# Mutating a minibinder against an Exiguobacterium DUF4830 protein

The target was a DUF4830 domain-containing protein from Exiguobacterium.

Target sequence: MWKRIGIIVCALLLAACSNESEQPAPTLEADAKVAKAYLEEQGYDVVSYEGDRTLSFEKADLLELPTRSTWEVQTTPPDAYIGRDIRQEHFIVRNHPLGQANVFVMMVDGEIIGGTSFPDSAEPLVGSAYSLDGKTAEELHPDYMEWRSEWEAKYSE

Starting minibinder: NKLKKYLKALIKYLKKKLQEIEENGGSQKIYNKYLDAYQVAKEDLKKVDNEDDDVIYERLKKALDKLPEPVDDAFYDQQ

In silico complex, binder last:
Amino acid sequence: MWKRIGIIVCALLLAACSNESEQPAPTLEADAKVAKAYLEEQGYDVVSYEGDRTLSFEKADLLELPTRSTWEVQTTPPDAYIGRDIRQEHFIVRNHPLGQANVFVMMVDGEIIGGTSFPDSAEPLVGSAYSLDGKTAEELHPDYMEWRSEWEAKYSE
Amino acid sequence: NKLKKYLKALIKYLKKKLQEIEENGGSQKIYNKYLDAYQVAKEDLKKVDNEDDDVIYERLKKALDKLPEPVDDAFYDQQ
Repeated sequence: MWKRIGIIVCALLLAACSNESEQPAPTLEADAKVAKAYLEEQGYDVVSYEGDRTLSFEKADLLELPTRSTWEVQTTPPDAYIGRDIRQEHFIVRNHPLGQANVFVMMVDGEIIGGTSFPDSAEPLVGSAYSLDGKTAEELHPDYMEWRSEWEAKYSE
Repeated sequence: NKLKKYLKALIKYLKKKLQEIEENGGSQKIYNKYLDAYQVAKEDLKKVDNEDDDVIYERLKKALDKLPEPVDDAFYDQQ
């Protein structure tokens, strides 16, 4: 603790070599670059990078909000990711199906596994995540009520 | 451990906020801010035995500062 205070002051005095404020951890920067390239490949215009988060969930979380709504809009099943660390890379984009949108790119081990989005606007929308490309769970799942019932049966234990 | 107990109470509070927005309708932008804070609090609880409290608090504070309202610690005093 006390050594870090002295080191910080010395680092500031050596500012000629310092880039720390603009230098994220190498893994985080690599994931952000991969996610940005993916979004641009989809045709979205990346306006800004808003940061990252690491998240995890347990099986029981899939039965209730908020984890249920996140995974209901993924094409990849949640089964392989229960208990695992998932990185979310957050961007503001334009030319998205929702217009200007917040997008959250979900990644494991440098690979994109899915994501969510919501409009970056003052217009209110009701309660649930959209898929990365702006679709609702009902749009993604034919006969959503039957699909939802099977979801609940599958993750009940 | 006081931090672990606080995190458990905070997670319960944040989950209730998320469920209230789903039940009553509301801004998805606000919903996702509470969602982010909820996810951070769960990550912190998972790591509370393995990380310094300062790391836990810093990560949590960044997420809580983005909420539309300050988190009132009254829920914690119910213990």

All structures and binding effects described here were computed, and none was measured.

## D77E

Mutant D77E showed essentially no change in predicted affinity. Neither Asp77 nor Glu77, on binder helix 4, kept a steady hold on the target. A few contacts appeared elsewhere without a net benefit, and the starting design remained the incumbent.

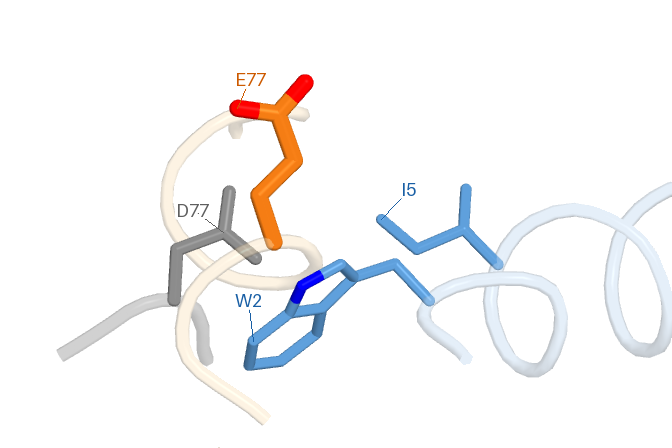
D77E near target Trp2 and Ile5, with the old binder laid onto the new pose, the old side chain gray, the new one orange and target residues blue. Throughout, dashed lines are the polar contacts of just the one model drawn; a bond that most other predictions lack is treated as absent in the text.

## Q39D

I'd call Q39D a predicted winner for binding the target. Gln39, on binder helix 2, had rested against target Leu55. Asp39 instead lay against target Arg53, formed a salt bridge with it and hydrogen-bonded to target Gln88, so a short carboxylate apparently suited these polar strand residues.

Binder Asp36 lost its own bridge to Arg53, while binder Tyr31 reached target Leu125 and binder Lys42 bonded to the backbone of target Ser56. This mutant became the incumbent.

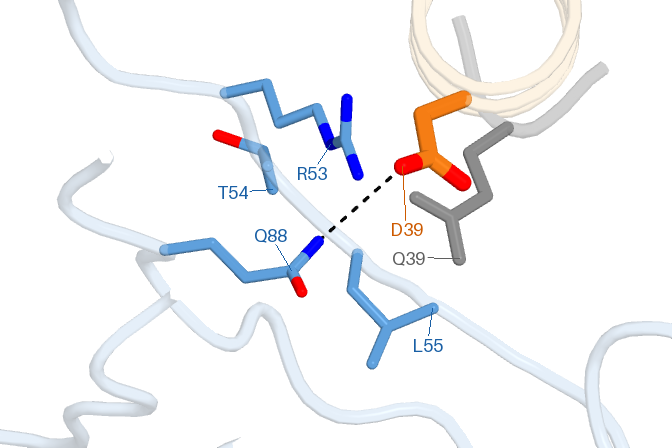
Q39D with target Arg53, Thr54, Leu55 and Gln88.

## Y38L

Predicted affinity for Y38L was badly compromised. Tyr38, on binder helix 2, had lain against target Pro66, and the leucine mutant could not be placed reliably. Aromatic faces pair well with proline rings, an interaction that a branched aliphatic side chain probably could not replace.

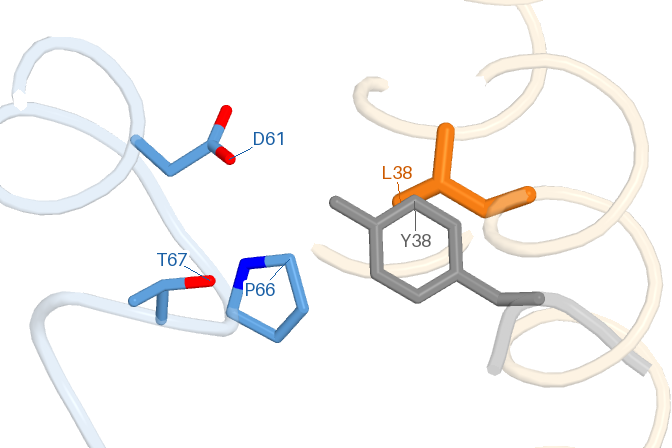
Y38L with target Asp61, Pro66 and Thr67.

## K15H

Mutant K15H, modelled against the target, lost affinity. Lys15, on binder helix 1, had run alongside target Glu64 and formed a salt bridge with it. His15 hydrogen-bonded to Glu64 and the backbone of target Leu65, but the pose shifted and binder Gln19 lost its bond to that backbone. Giving up a long cation for a mostly neutral ring was the likely cost.

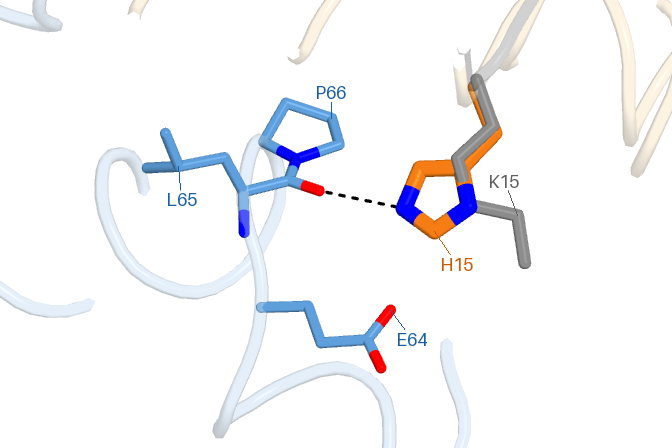
K15H with target Glu64, Leu65 and Pro66, the old binder laid onto the new pose.

## Q19V and Q28E

I'd call Q19V with Q28E a heavy loser for predicted binding. Gln19, on binder helix 1, had touched target Leu65 and bonded to its backbone, while Gln28, on helix 2, had met target Phe118. No dependable complex emerged. Valine could not supply that hydrogen bond and glutamate added a charge, but this mutant alone could not apportion the blame.

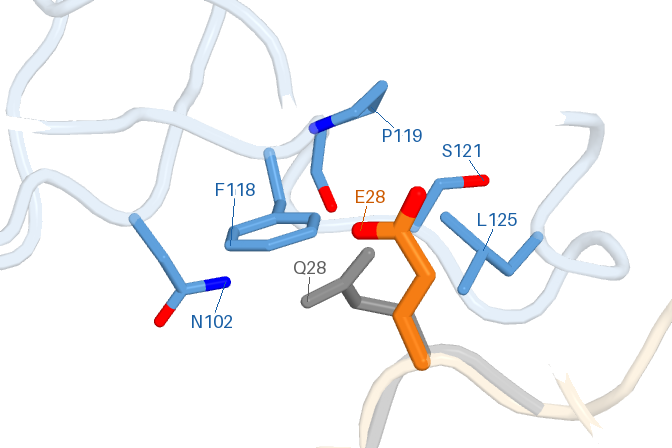
Q28E with target Asn102, Phe118, Pro119, Ser121 and Leu125, the double mutant laid onto the earlier pose.

## A74N

Computed affinity for A74N was essentially unaltered. Neither side chain at this site on binder helix 4 made a lasting target contact, and the mutation was not kept.

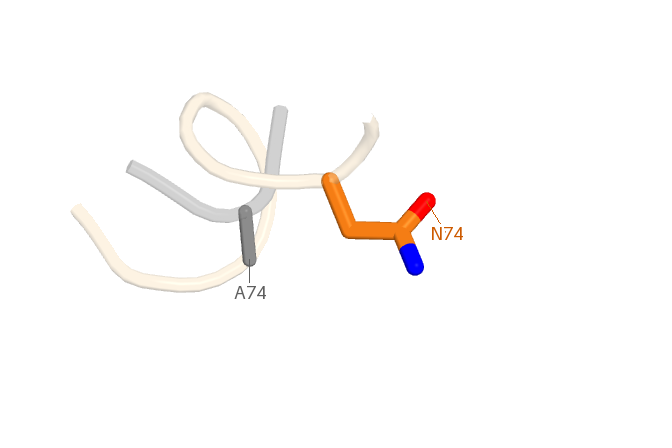
A74N, with no target residue close enough to be drawn.

## Y38R

Mutant Y38R showed a large loss in predicted affinity. Without the binder's tyrosine against target Pro66, its placement was again uncertain. Since neither a hydrophobic leucine nor a long, charged arginine could substitute, I suspect the ring itself mattered.

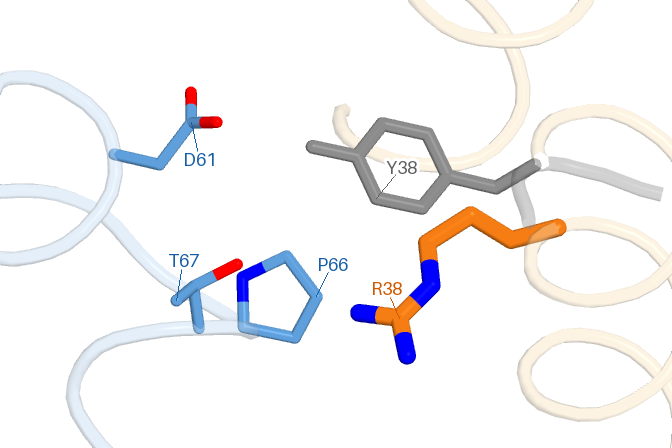
Y38R with target Asp61, Pro66 and Thr67.

## Q28E

On its own, I'd call Q28E a loser for modelled binding. Binder Glu28 kept the contact with target Phe118 and added target Pro119 and Leu125, but shielding a carboxylate from water on this nonpolar patch probably cost more than the packing returned. The loss was milder than the double mutant's, suggesting that Q19V had contributed there.

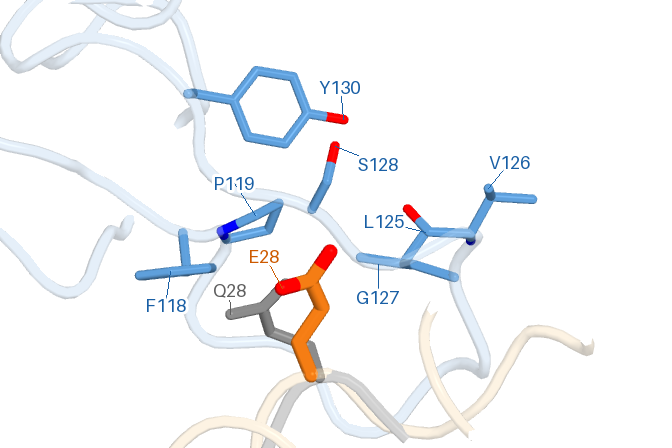
Q28E with target Phe118, Pro119, Leu125, Val126, Gly127, Ser128 and Tyr130, the old binder laid onto the new pose.

## Y31M and L35Y

Expected affinity for Y31M with L35Y was severely compromised. On binder helix 2, Tyr31 had covered target Phe118 and Leu125, and Leu35 had fitted against target Arg53 and Pro66. The mutant gave no trustworthy binding arrangement. Losing one ring, crowding in another, or both could have been responsible.

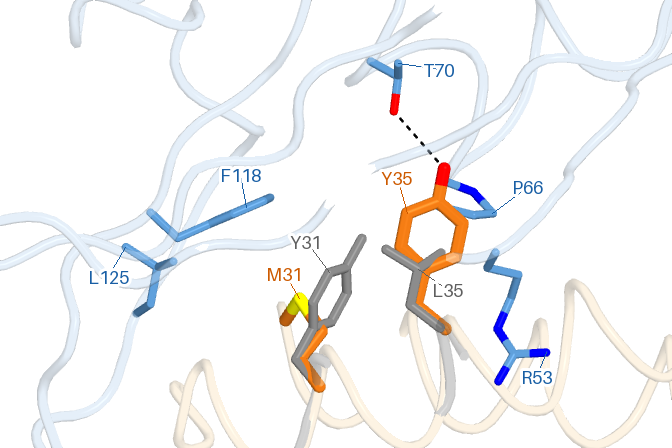
Y31M and L35Y with target Arg53, Pro66, Thr70, Phe118 and Leu125.

## S27A

Mutant S27A lost affinity in the prediction. Ser27, in the binder loop before helix 2, had only grazed target Leu125, and Ala27 merely brushed target Glu123, Pro124 and Leu125. These contacts did not explain the loss, though the serine may have helped cap the helix.

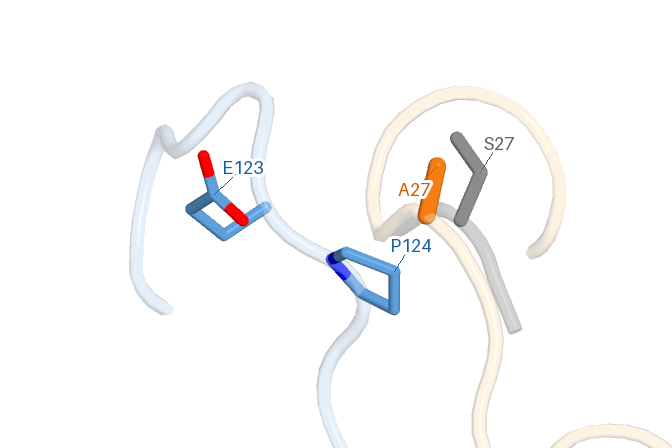
S27A with target Glu123 and Pro124.

## L35D

I'd call L35D a predicted loser by a wide margin. Binder Leu35 had offered a nonpolar surface to target Pro66 and Arg53, and the aspartate mutant found no convincing fit. Even with an arginine nearby, burying a charge here was probably too expensive.

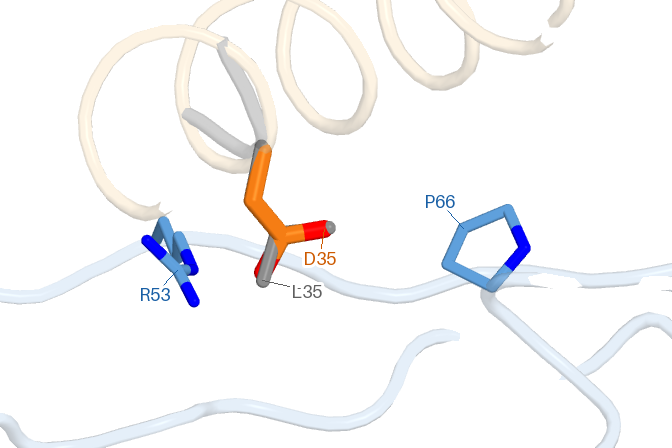
L35D with target Arg53 and Pro66, the mutant laid onto the earlier pose.

## L35F and K46A

Modelled affinity for L35F with K46A was compromised. Binder Phe35 kept target Pro66 but traded target Arg53 for Phe118. Further along helix 2, Ala46 gave up the lysine's salt bridge to target Asp85 and its hydrogen bond to the backbone of target Gly83. Binder Asp39 also lost its bond to target Gln88. Either mutation could have caused the decline.

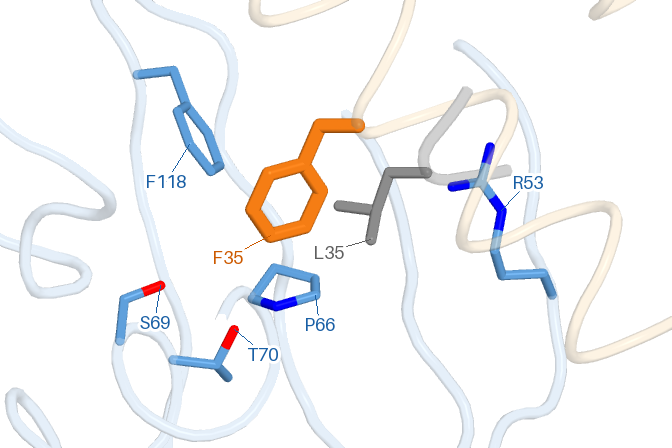
L35F with target Arg53, Pro66, Ser69, Thr70 and Phe118.

## L18Y

Mutant L18Y suffered a large drop in computed affinity. Leu18, on binder helix 1, had nestled against target Pro66, and the mutant could not be docked with any certainty. Tyrosine was perhaps too bulky for this side of the proline.

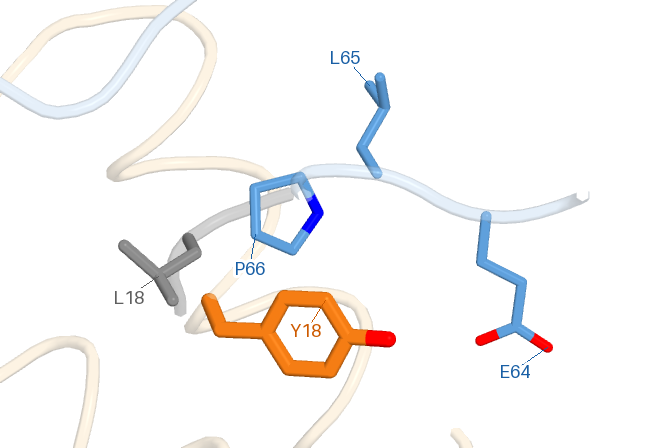
L18Y with target Glu64, Leu65 and Pro66.

## I21V

I'd call I21V a loser for predicted binding. Ile21, on binder helix 1, had just reached target Leu125, whereas Val21 made no persistent contact. Binder Tyr31 also lost touch with Leu125, so the extra carbon may have supported the neighbouring packing.

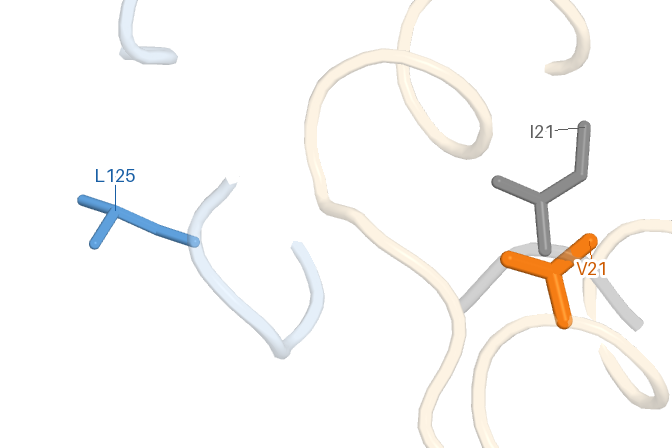
I21V with target Leu125.

## E22Y and E43Q

Predicted affinity for E22Y with E43Q was improved. On binder helix 1, Glu22 had contacted target Leu65, and Tyr22 kept that contact while extending to target loop residues Leu125, Gly127 and Ser128. On helix 2, Gln43 settled against target Thr54, which Glu43 had only skimmed.

Binder Asn32 gained target Phe118 and binder Asp36 regained its bridge to target Arg53, although binder Gln19 and Lys42 lost their hydrogen bonds to the target backbone. The broad ring and the removal of negative charge were both plausible benefits, but neither mutation was tested alone. Both joined Q39D in the incumbent.

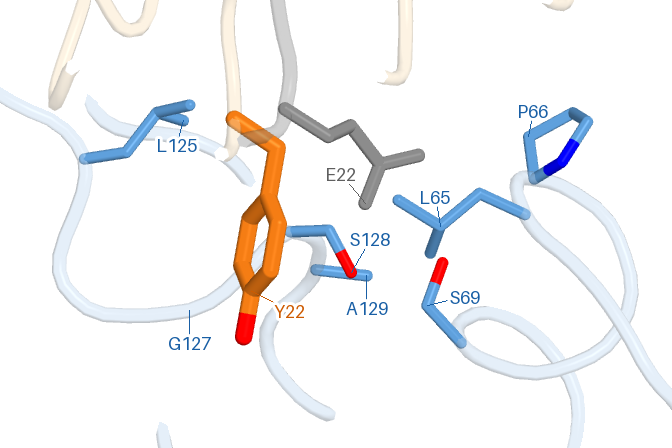
E22Y with target Leu65, Pro66, Ser69, Leu125, Gly127, Ser128 and Ala129.

## D36E

Mutant D36E, modelled against the target, gained affinity. Asp36, on binder helix 2, had both leaned on target Arg53 and formed a salt bridge with it. Glu36 kept only the packing, and the pose shifted. The local contacts did not explain the gain, though the longer side chain may have allowed a better overall fit. The mutation was kept.

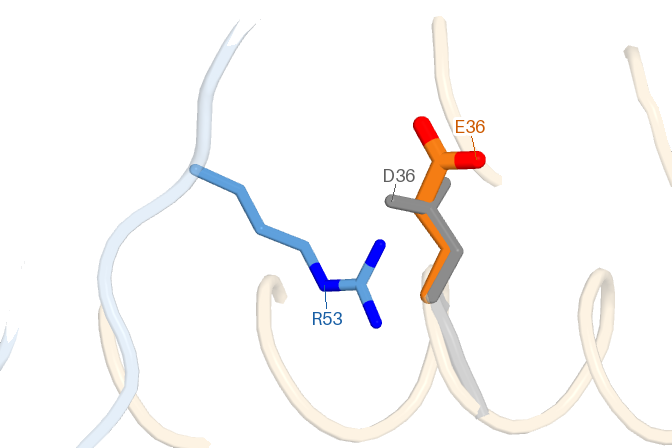
D36E with target Arg53, the old binder laid onto the new pose.

## The final design and what the target wanted

The best design carried E22Y, D36E, Q39D and E43Q. It was predicted to bind far better than the start, and its interface was modelled with confidence.

Final sequence: NKLKKYLKALIKYLKKKLQEIYENGGSQKIYNKYLEAYDVAKQDLKKVDNEDDDVIYERLKKALDKLPEPVDDAFYDQQ

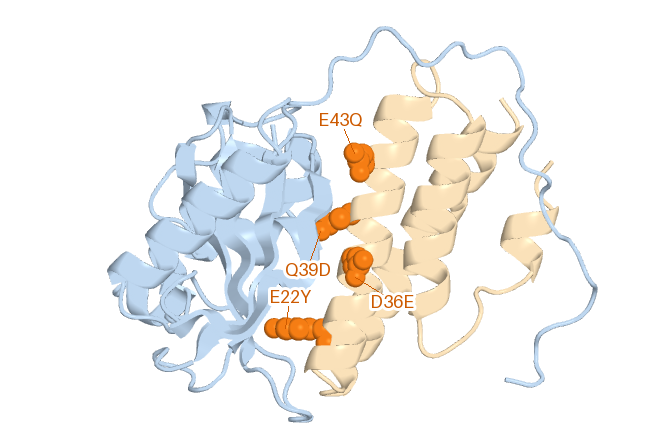
The whole final complex, with the target pale blue, the binder pale orange and the side chains that differ from the start as orange spheres.

The predictions favored a close, largely nonpolar fit around target Pro66, made by binder Leu18, Leu35 and the aromatic Tyr38. Nearby, binder Tyr22 covered target Leu65, Val126 and Gly127. Binder Tyr31 also met Val126, and binder Gly26 bonded to it backbone to backbone, while the neutral amides of binder Gln28 and Asn32 lay against target Phe118.

Around this core, the models favored complementary polar groups: binder Asp39 for target Arg53 and Gln88, binder Glu36 against Arg53, and binder Gln43 against target Thr54. Binder lysines answered the target's acids, with Lys15 at Glu64, Lys42 at Asp61, and Lys46 and Lys47 at Asp85.

On the binder, the predictions argued against removing the ring at 38, putting tyrosine at 18, placing acids at 28 or 35, or exchanging Lys15 for histidine. Even small trims to Ile21 and Ser27 lowered expected affinity, whereas the mutations tried on helix 4 made little difference.